Swaps in a minibinder against a histidine phosphatase family protein

Target, a histidine phosphatase family protein: MSVVQGHPKFDPNRLKQGGYVLYFRHGSAEVGKDIKDNSKEHWWQSTDPSLTRQLDDKGTRQALSIGSAMREEHIPVDEVLCSEFRRTEDTAFLMGLGRPQRSSDLTPLAYDDSTLPERIEKHLNHEPAPGNNTILVAHGHVTELFGELDEGDAAVFDPGAGKSEFVGFIDYEDWNLQ

Starting binder: MKIKELDIPESGLKKLKKIARKLRDAFDDDDDDDDESDEKFDADQQELISAVNDAIKYLKKKKQ

Co-folded model of the target and the binder:
Amino acid sequence: MSVVQGHPKFDPNRLKQGGYVLYFRHGSAEVGKDIKDNSKEHWWQSTDPSLTRQLDDKGTRQALSIGSAMREEHIPVDEVLCSEFRRTEDTAFLMGLGRPQRSSDLTPLAYDDSTLPERIEKHLNHEPAPGNNTILVAHGHVTELFGELDEGDAAVFDPGAGKSEFVGFIDYEDWNLQ
Amino acid sequence: MKIKELDIPESGLKKLKKIARKLRDAFDDDDDDDDESDEKFDADQQELISAVNDAIKYLKKKKQ
Repeated sequence: MSVVQGHPKFDPNRLKQGGYVLYFRHGSAEVGKDIKDNSKEHWWQSTDPSLTRQLDDKGTRQALSIGSAMREEHIPVDEVLCSEFRRTEDTAFLMGLGRPQRSSDLTPLAYDDSTLPERIEKHLNHEPAPGNNTILVAHGHVTELFGELDEGDAAVFDPGAGKSEFVGFIDYEDWNLQ
Repeated sequence: MKIKELDIPESGLKKLKKIARKLRDAFDDDDDDDDESDEKFDADQQELISAVNDAIKYLKKKKQ
């Protein structure tokens, strides 16, 4: 994966033809704090904000609005994956773009983080179902793949012949409900 | 209407969160019956989508 320079934008209208993998950072999650203490079994999946950050009202609105924009524009989506963190699950469910499936490949902090970029790249390299896009809802910990990613923003990838190319960002405010 | 202007009121947001909790409860259920579980999930998701569409219609009217 090439080192990303700047903040190139991807036009969401291009998603209508399918063939892209969208890597979303979960919505705003300013409630609580990650304890990052794996002696607390499955702390990343807890609904307790003292154990892991929870989606806040802004993040809820982000997920609802993004999902509505994608549905209104008839953007085809087949597969939706999320990390095992509560906030990514909540984001995926609120988007309403199909049934989310958990993937440990997208989960930071709970496992060996040295393998995280490779685990994520496996999904970025996987071609979506014909005519459809794939949605991944995860985190911003892996800036080496696409640079900085703010909450609610997406990094877009073109898997090509099994080797994904980063093709730009869709910022939260780029979605339009015209 | 730009996405940043979707300021869903607290009462509407509370309703949408309640529907989303129903979806998550189904997602956490280990006793999946393939056909009935899928149909219930689809119905609950359609309920969420309908509620979001209603909220957006309300916001669009408010801006007129």

All structures and binding outcomes here are computational predictions, and none has been measured.

Step 1. K17R and R24F go into the first helix of the starting binder, which is the reference until something beats it. K17 pairs with target D57, while R24 pairs with target D90 but lies near the like-charged R86. Set against the reference, the variant's predicted binding is inferior. R17 keeps the D57 salt bridge and F24 meets target E89 and P100, but the pose shifts, and binder L16 and F27 leave target L64 and F93. Those lost nonpolar contacts may be the cost.

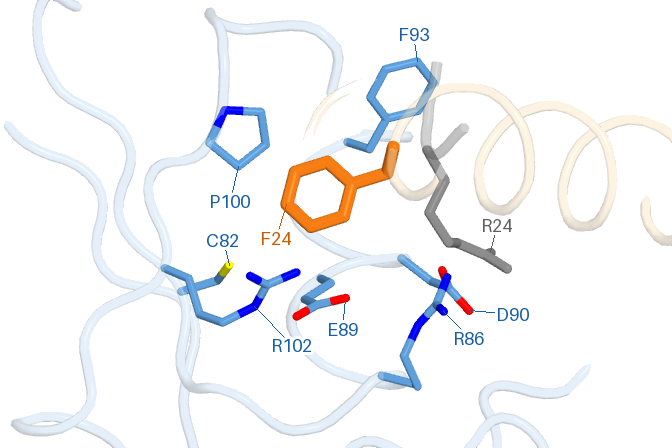
R24F near target R86, E89, D90, F93 and P100, with the old side chain gray, the new one orange and target residues blue. In every panel, a dashed line is a polar contact in that particular model; some don't hold up in repeat predictions, and the text doesn't count them.

Step 2. I8A changes the binder's opening loop, where the I8 backbone hydrogen-bonds to target R61. I49N changes a second-helix residue lying against target R71. The modelled grip on the target loosens. No reliable pose emerges, so the new contacts are unknown. Both swaps remove nonpolar bulk, and either could be responsible.

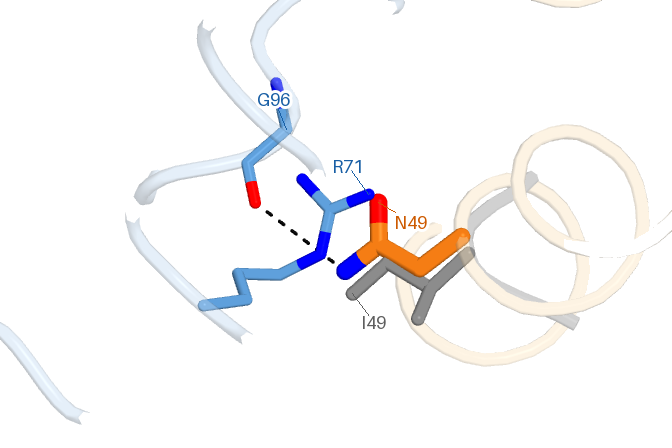
I49N with target R71 and G96.

Step 3. The swaps are L23Y and Q45S. Binder L23 rests on target F93, and Q45 lies along the target loop at G96 and G98, hydrogen-bonding to the G98 backbone. The modelled complex appears far less stable than the reference, and the binder's placement is uncertain. Serine may be too short to reach that backbone, though the pairing prevents assigning blame.

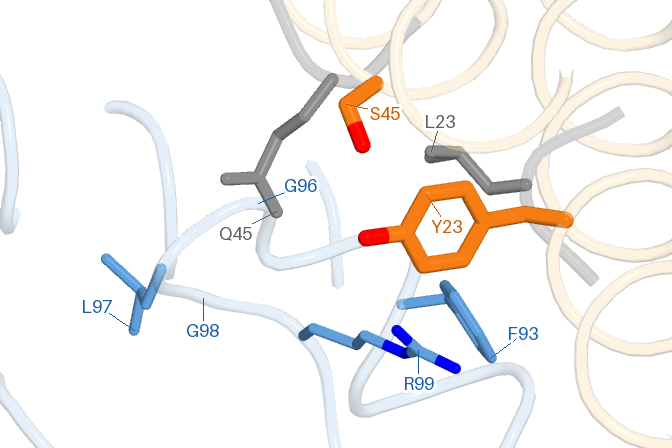
Q45S and L23Y with target F93 and the G96 to R99 loop.

Step 4. L16A shortens a first-helix side chain that touches target L64. The prediction is that the binder may well bind more avidly. A16 still touches L64, binder I8 and V52 now join it there, and binder R24 reaches target F93. The smaller residue probably lets its neighbors close around L64. This variant becomes the reference.

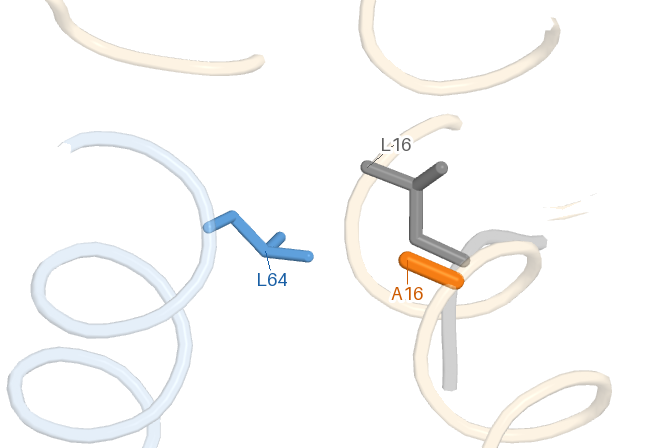
L16A with target L64.

Step 5. A20G and I56Q change one residue in each binder helix. A20 sits against target L94, and I56 grazes target S68 and L177. Predicted affinity falls. G20 only brushes F93 and L94. Q56 hydrogen-bonds to S68, but binder M1, L6 and K60 lose their hold on the target's tail at L177 and Q178. The loosened tail could explain this, as could glycine's missing methyl group and poor helix propensity.

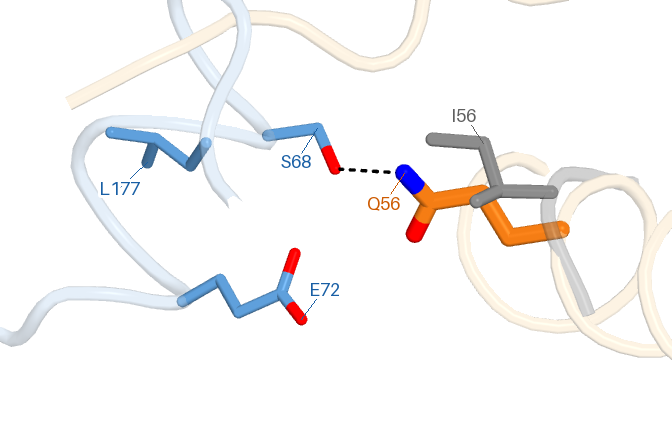
I56Q with target S68, E72 and L177.

Step 6. F41Y and I49T both alter the binder's second helix. F41 lies against target F93 and R99, and I49 against target R71. Compared with the reference, computed binding is far inferior, and no dependable pose is found. Each swap puts a hydroxyl on a nonpolar side chain, which could be costly if it is buried without a partner.

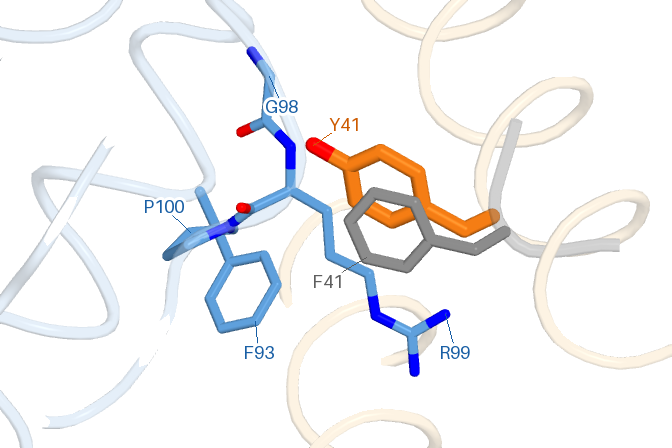
F41Y with target F93, G98, R99 and P100.

Step 7. The swaps are K4L in the opening loop and I56L in the second helix. K4 grazes target E173, and I56 lightly touches target S68 and L177. The predicted grip slackens. L4 settles on target Y172 and L56 only skims S68. Binder I3 loses target I66 and E173, and M1 loses its backbone bond to target L177. The new leucine contact seems not to repay the disturbance to the loop.

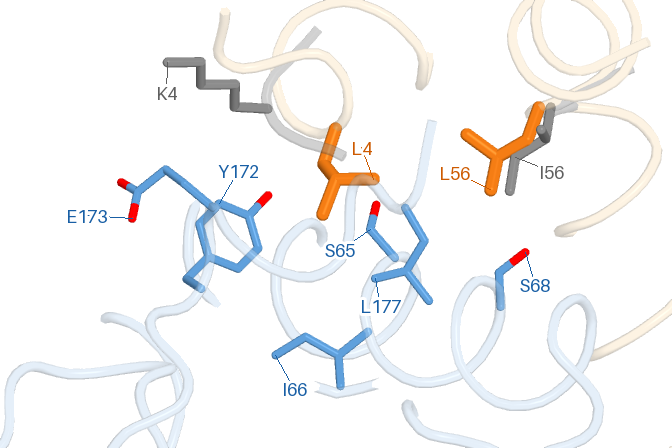
K4L and I56L with target S65, I66, S68, Y172, E173 and L177.

Step 8. I3K and D7L both change the opening loop. I3 nestles among target S65, I66, Y172, E173 and W175, with a backbone bond to W175, and D7 forms a salt bridge with target R61. The complex is predicted to be less stable than the reference. K3 touches only E173, L7 finds no lasting partner, and binder M1 lets go of target L177. A charged lysine probably suits this largely nonpolar pocket poorly, and the lost salt bridge may add to the cost.

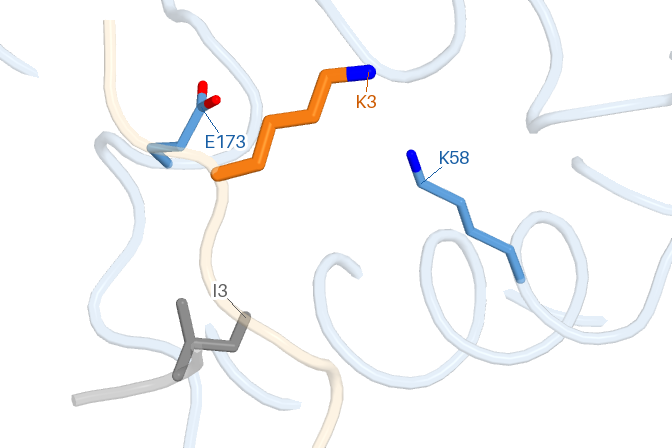
I3K with target K58 and E173, the old binder laid onto the new pose.

Step 9. K4S is combined with F27N. Binder K4 skims target E173, and F27, in the first helix, leans on target R102. In the model, the binder may well hold the target more avidly. S4 fits against target Y172 and E173, while N27 touches target F93 and hydrogen-bonds to R99. Binder F41 also gains target G98. Smaller polar residues may fit these edges better, though their separate contributions are unknown. Both swaps enter the reference.

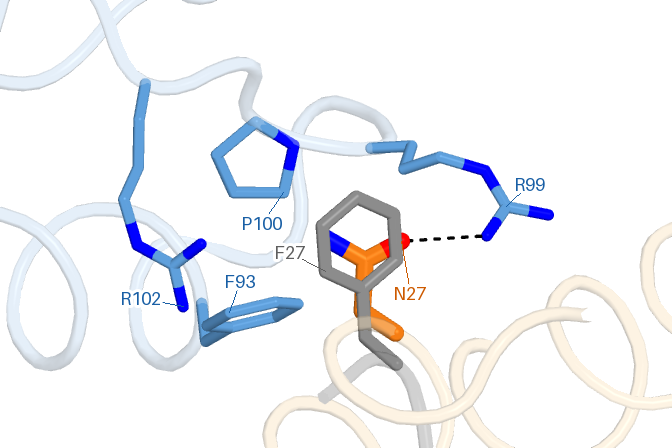
F27N with target F93, R99, P100 and R102.

Step 10. L48A trims a second-helix residue that rests on target L94. Predicted affinity falls sharply. A48 makes no persistent contact, and binder F41 and Q45 stop lying against target G98. Since this swap stands alone, the loss belongs to position 48. Leucine probably fills the space over L94 and supports the helix beside the target loop.

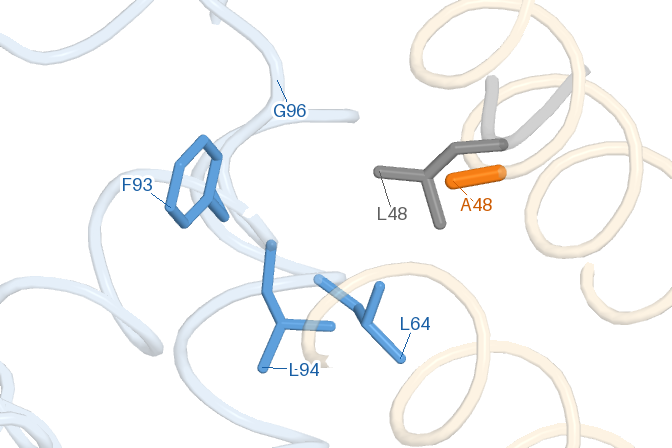
L48A with target L64, F93, L94 and G96.

Step 11. D7E is paired with L48A. In the reference, D7 pairs with target R61 and L48 covers target L94. The variant's predicted binding is far inferior. E7 only grazes R61, A48 again lacks a partner, and the same G98 contacts vanish. Binder I8 and I49 pick up target R61 and G96, to little avail. L48A alone could account for the result.

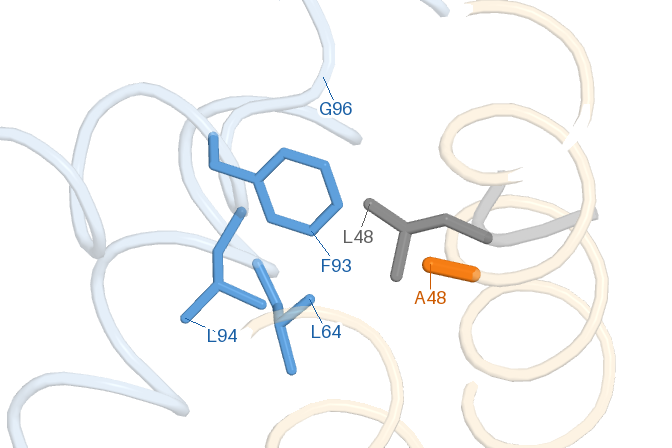
L48A, here in the variant with D7E, with target L64, F93, L94 and G96.

Step 12. The swaps are L23Y and D38Q. Binder L23 touches target F93, and D38, in the second helix, forms a salt bridge with target R99. The computed grip tightens. Y23 spans target F93 and P100, binder I19 and A20 gain F93 as R24 and N27 leave it, and Q38 and binder S37 hydrogen-bond to R99. Broader nonpolar coverage is a plausible reason, though neither swap is isolated. Tyrosine fits in this setting, which casts suspicion on Q45S in step 3. Both swaps are carried into the reference.

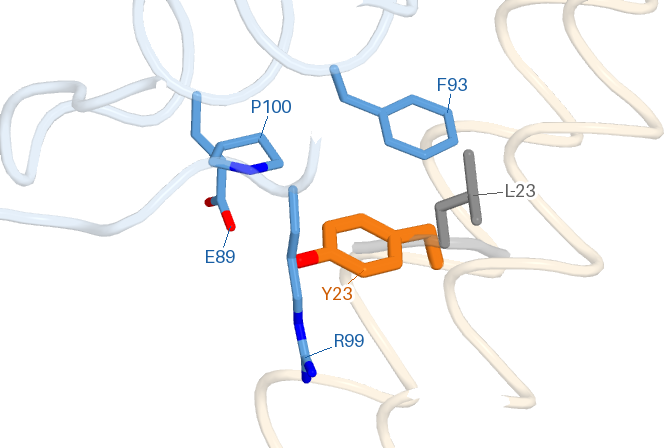
L23Y with target E89, F93, R99 and P100.

Step 13. D7E is combined with D28N. Binder D7 pairs with target R61, and D28, in the first helix, with target R86 and R102. The modelled complex appears about as stable as the reference. E7 keeps the R61 salt bridge, while N28 makes a hydrogen bond to R86. Binder E10 also pairs with R61, and Y23 bonds to target E89. The charge at 28 may be dispensable, or these gains may offset its loss. The reference stays.

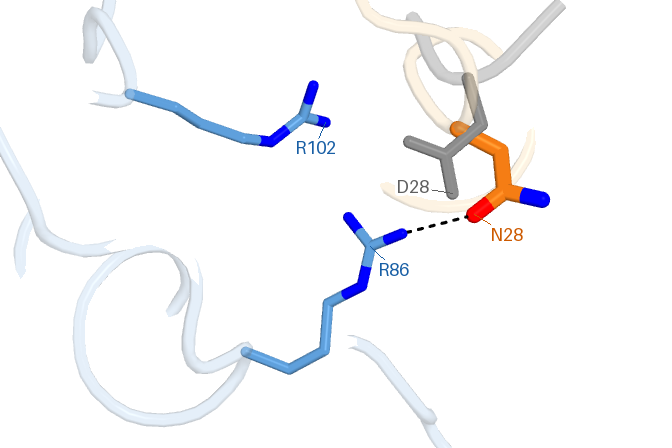
D28N with target R86 and R102.

Step 14. M1V and D32L alter binder loop residues. M1 bonds backbone to backbone with target L177, and D32 has only a glancing contact with target R99. The binder is expected to bind much as before. V1 keeps the backbone bond, which needs no particular side chain, and L32 stays clear of the target. Neither swap is kept.

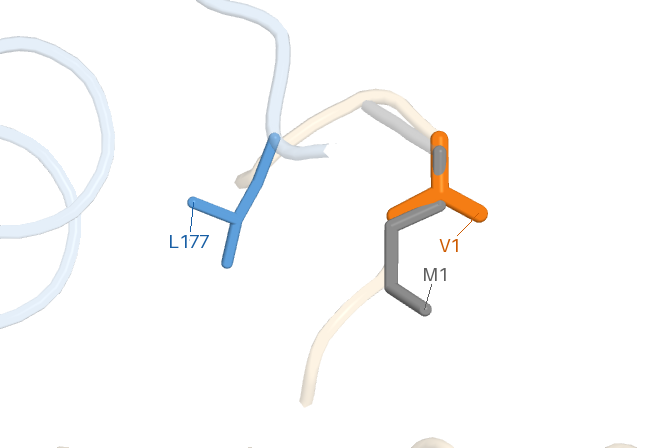
M1V with target L177.

Step 15. N53D adds a charge to the binder's second helix, where N53 has no regular contact with the target. Predicted affinity drops. D53 nevertheless hydrogen-bonds to target S68 and forms a salt bridge with R71, with small rearrangements elsewhere. The contacts do not explain the decline, although stripping water from a carboxylate can cost more than a new pairing returns.

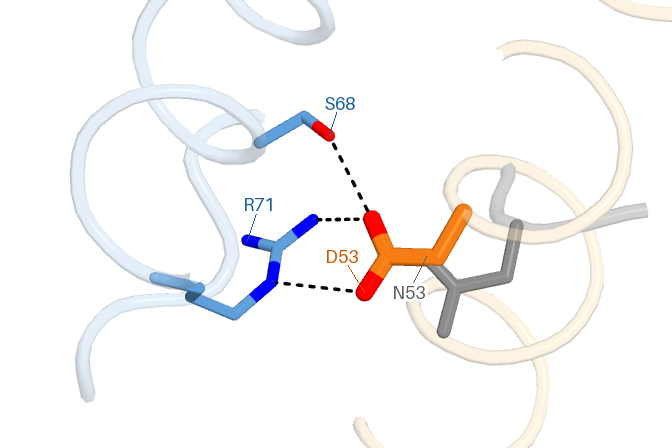
N53D with target S68 and R71.

Step 16. R24F is tried alone. Binder R24 lies against target T47, R86 and E89 and pairs with D90. Predicted binding is essentially indistinguishable from that of the reference. F24 touches target R86, E89, D90 and F93, while binder D28 loses its R86 salt bridge and N27 its bond to target R99. Aromatic packing and relief from like charges may balance the lost polar bonds. The decline in step 1 may therefore reflect K17R or the earlier background. R24 stays.

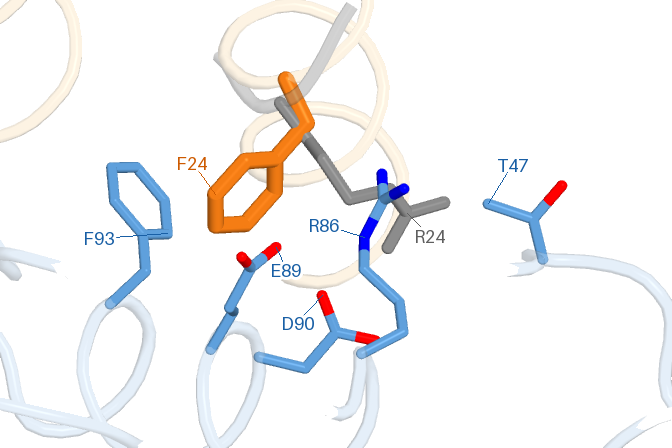
R24F with target T47, R86, E89, D90 and F93.

Step 17. The swaps are I3Y and I49V. Binder I3 sits among target S65, I66, Y172, W175 and N176, and I49 rests on target R71. The predicted grip weakens. Y3 keeps the W175 backbone bond but leaves I66 and Y172 for S68, A69 and a hydrogen bond to E72. V49 still touches R71. Binder L6, I56 and K60 lose contacts with the target's tail, suggesting that the ring is too large for the pocket, although I49V may contribute.

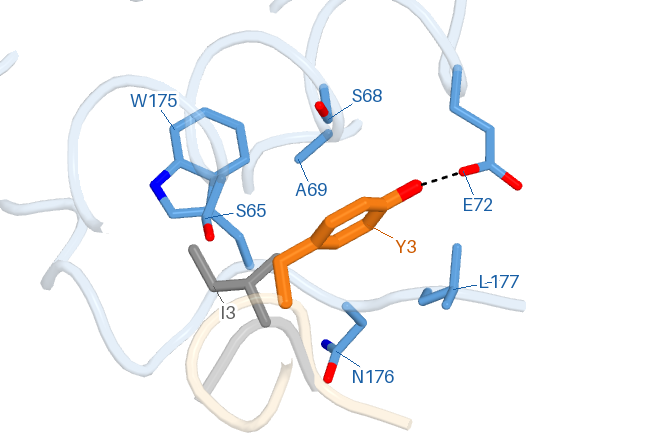
I3Y with target S65, S68, A69, E72 and W175 to L177.

Step 18. Y23M is paired with Q45D. Binder Y23 covers target F93 and P100, and Q45 hydrogen-bonds to the backbone of target G98. The computed complex appears less stable than the reference. M23 keeps only F93, and D45 just skims target G96. Binder I19, A20 and D44 leave F93 as R24 and N27 return to it. Both the missing ring and the lost backbone bond are plausible causes.

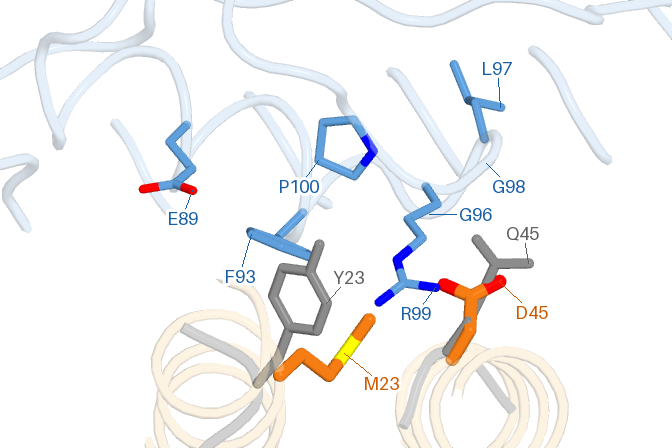
Y23M and Q45D with target E89, F93 and G96 to P100.

The best design is the reference from step 12, carrying K4S, L16A, L23Y, F27N and D38Q. It is predicted to bind far better than the start, and its interface is modelled with confidence.

Final binder: MKISELDIPESGLKKAKKIARKYRDANDDDDDDDDESQEKFDADQQELISAVNDAIKYLKKKKQ

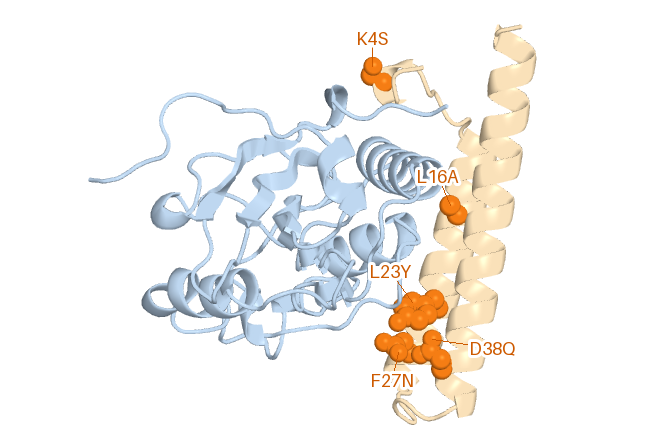
The final complex, with the target pale blue, the binder pale orange and side chains that differ from the start as orange spheres.

The predictions favor a binder that closely covers the target's nonpolar L64, F93, L94 and P100. The clearest single-swap evidence is for leucine at binder position 48, over L94, and a small alanine at 16, beside L64. Swaps made in pairs also support A20, Y23 and F41 around F93, and isoleucine at 49 against target R71.

At the target's tail, the models favor binder I3 in the pocket by I66 and Y172, a small S4 beside it, and intact backbone bonds to W175 and L177. Around the rim, they favor neutral hydrogen-bonding residues at binder 27 and 38 for target R99, glutamine at 45 for the G98 backbone, and an acid at 7 for R61. The best design also keeps binder K17 paired with target D57. Binder positions 1, 24, 28 and 32 appear tolerant of the swaps tried on that design.

The predictions argue against alanine at binder 48 and aspartate at 53. Less directly, they disfavor lysine or tyrosine at 3, glycine at 20, shorter residues at 45 and added polarity at 41 or 49. A new salt bridge or hydrogen bond does not by itself ensure better predicted binding.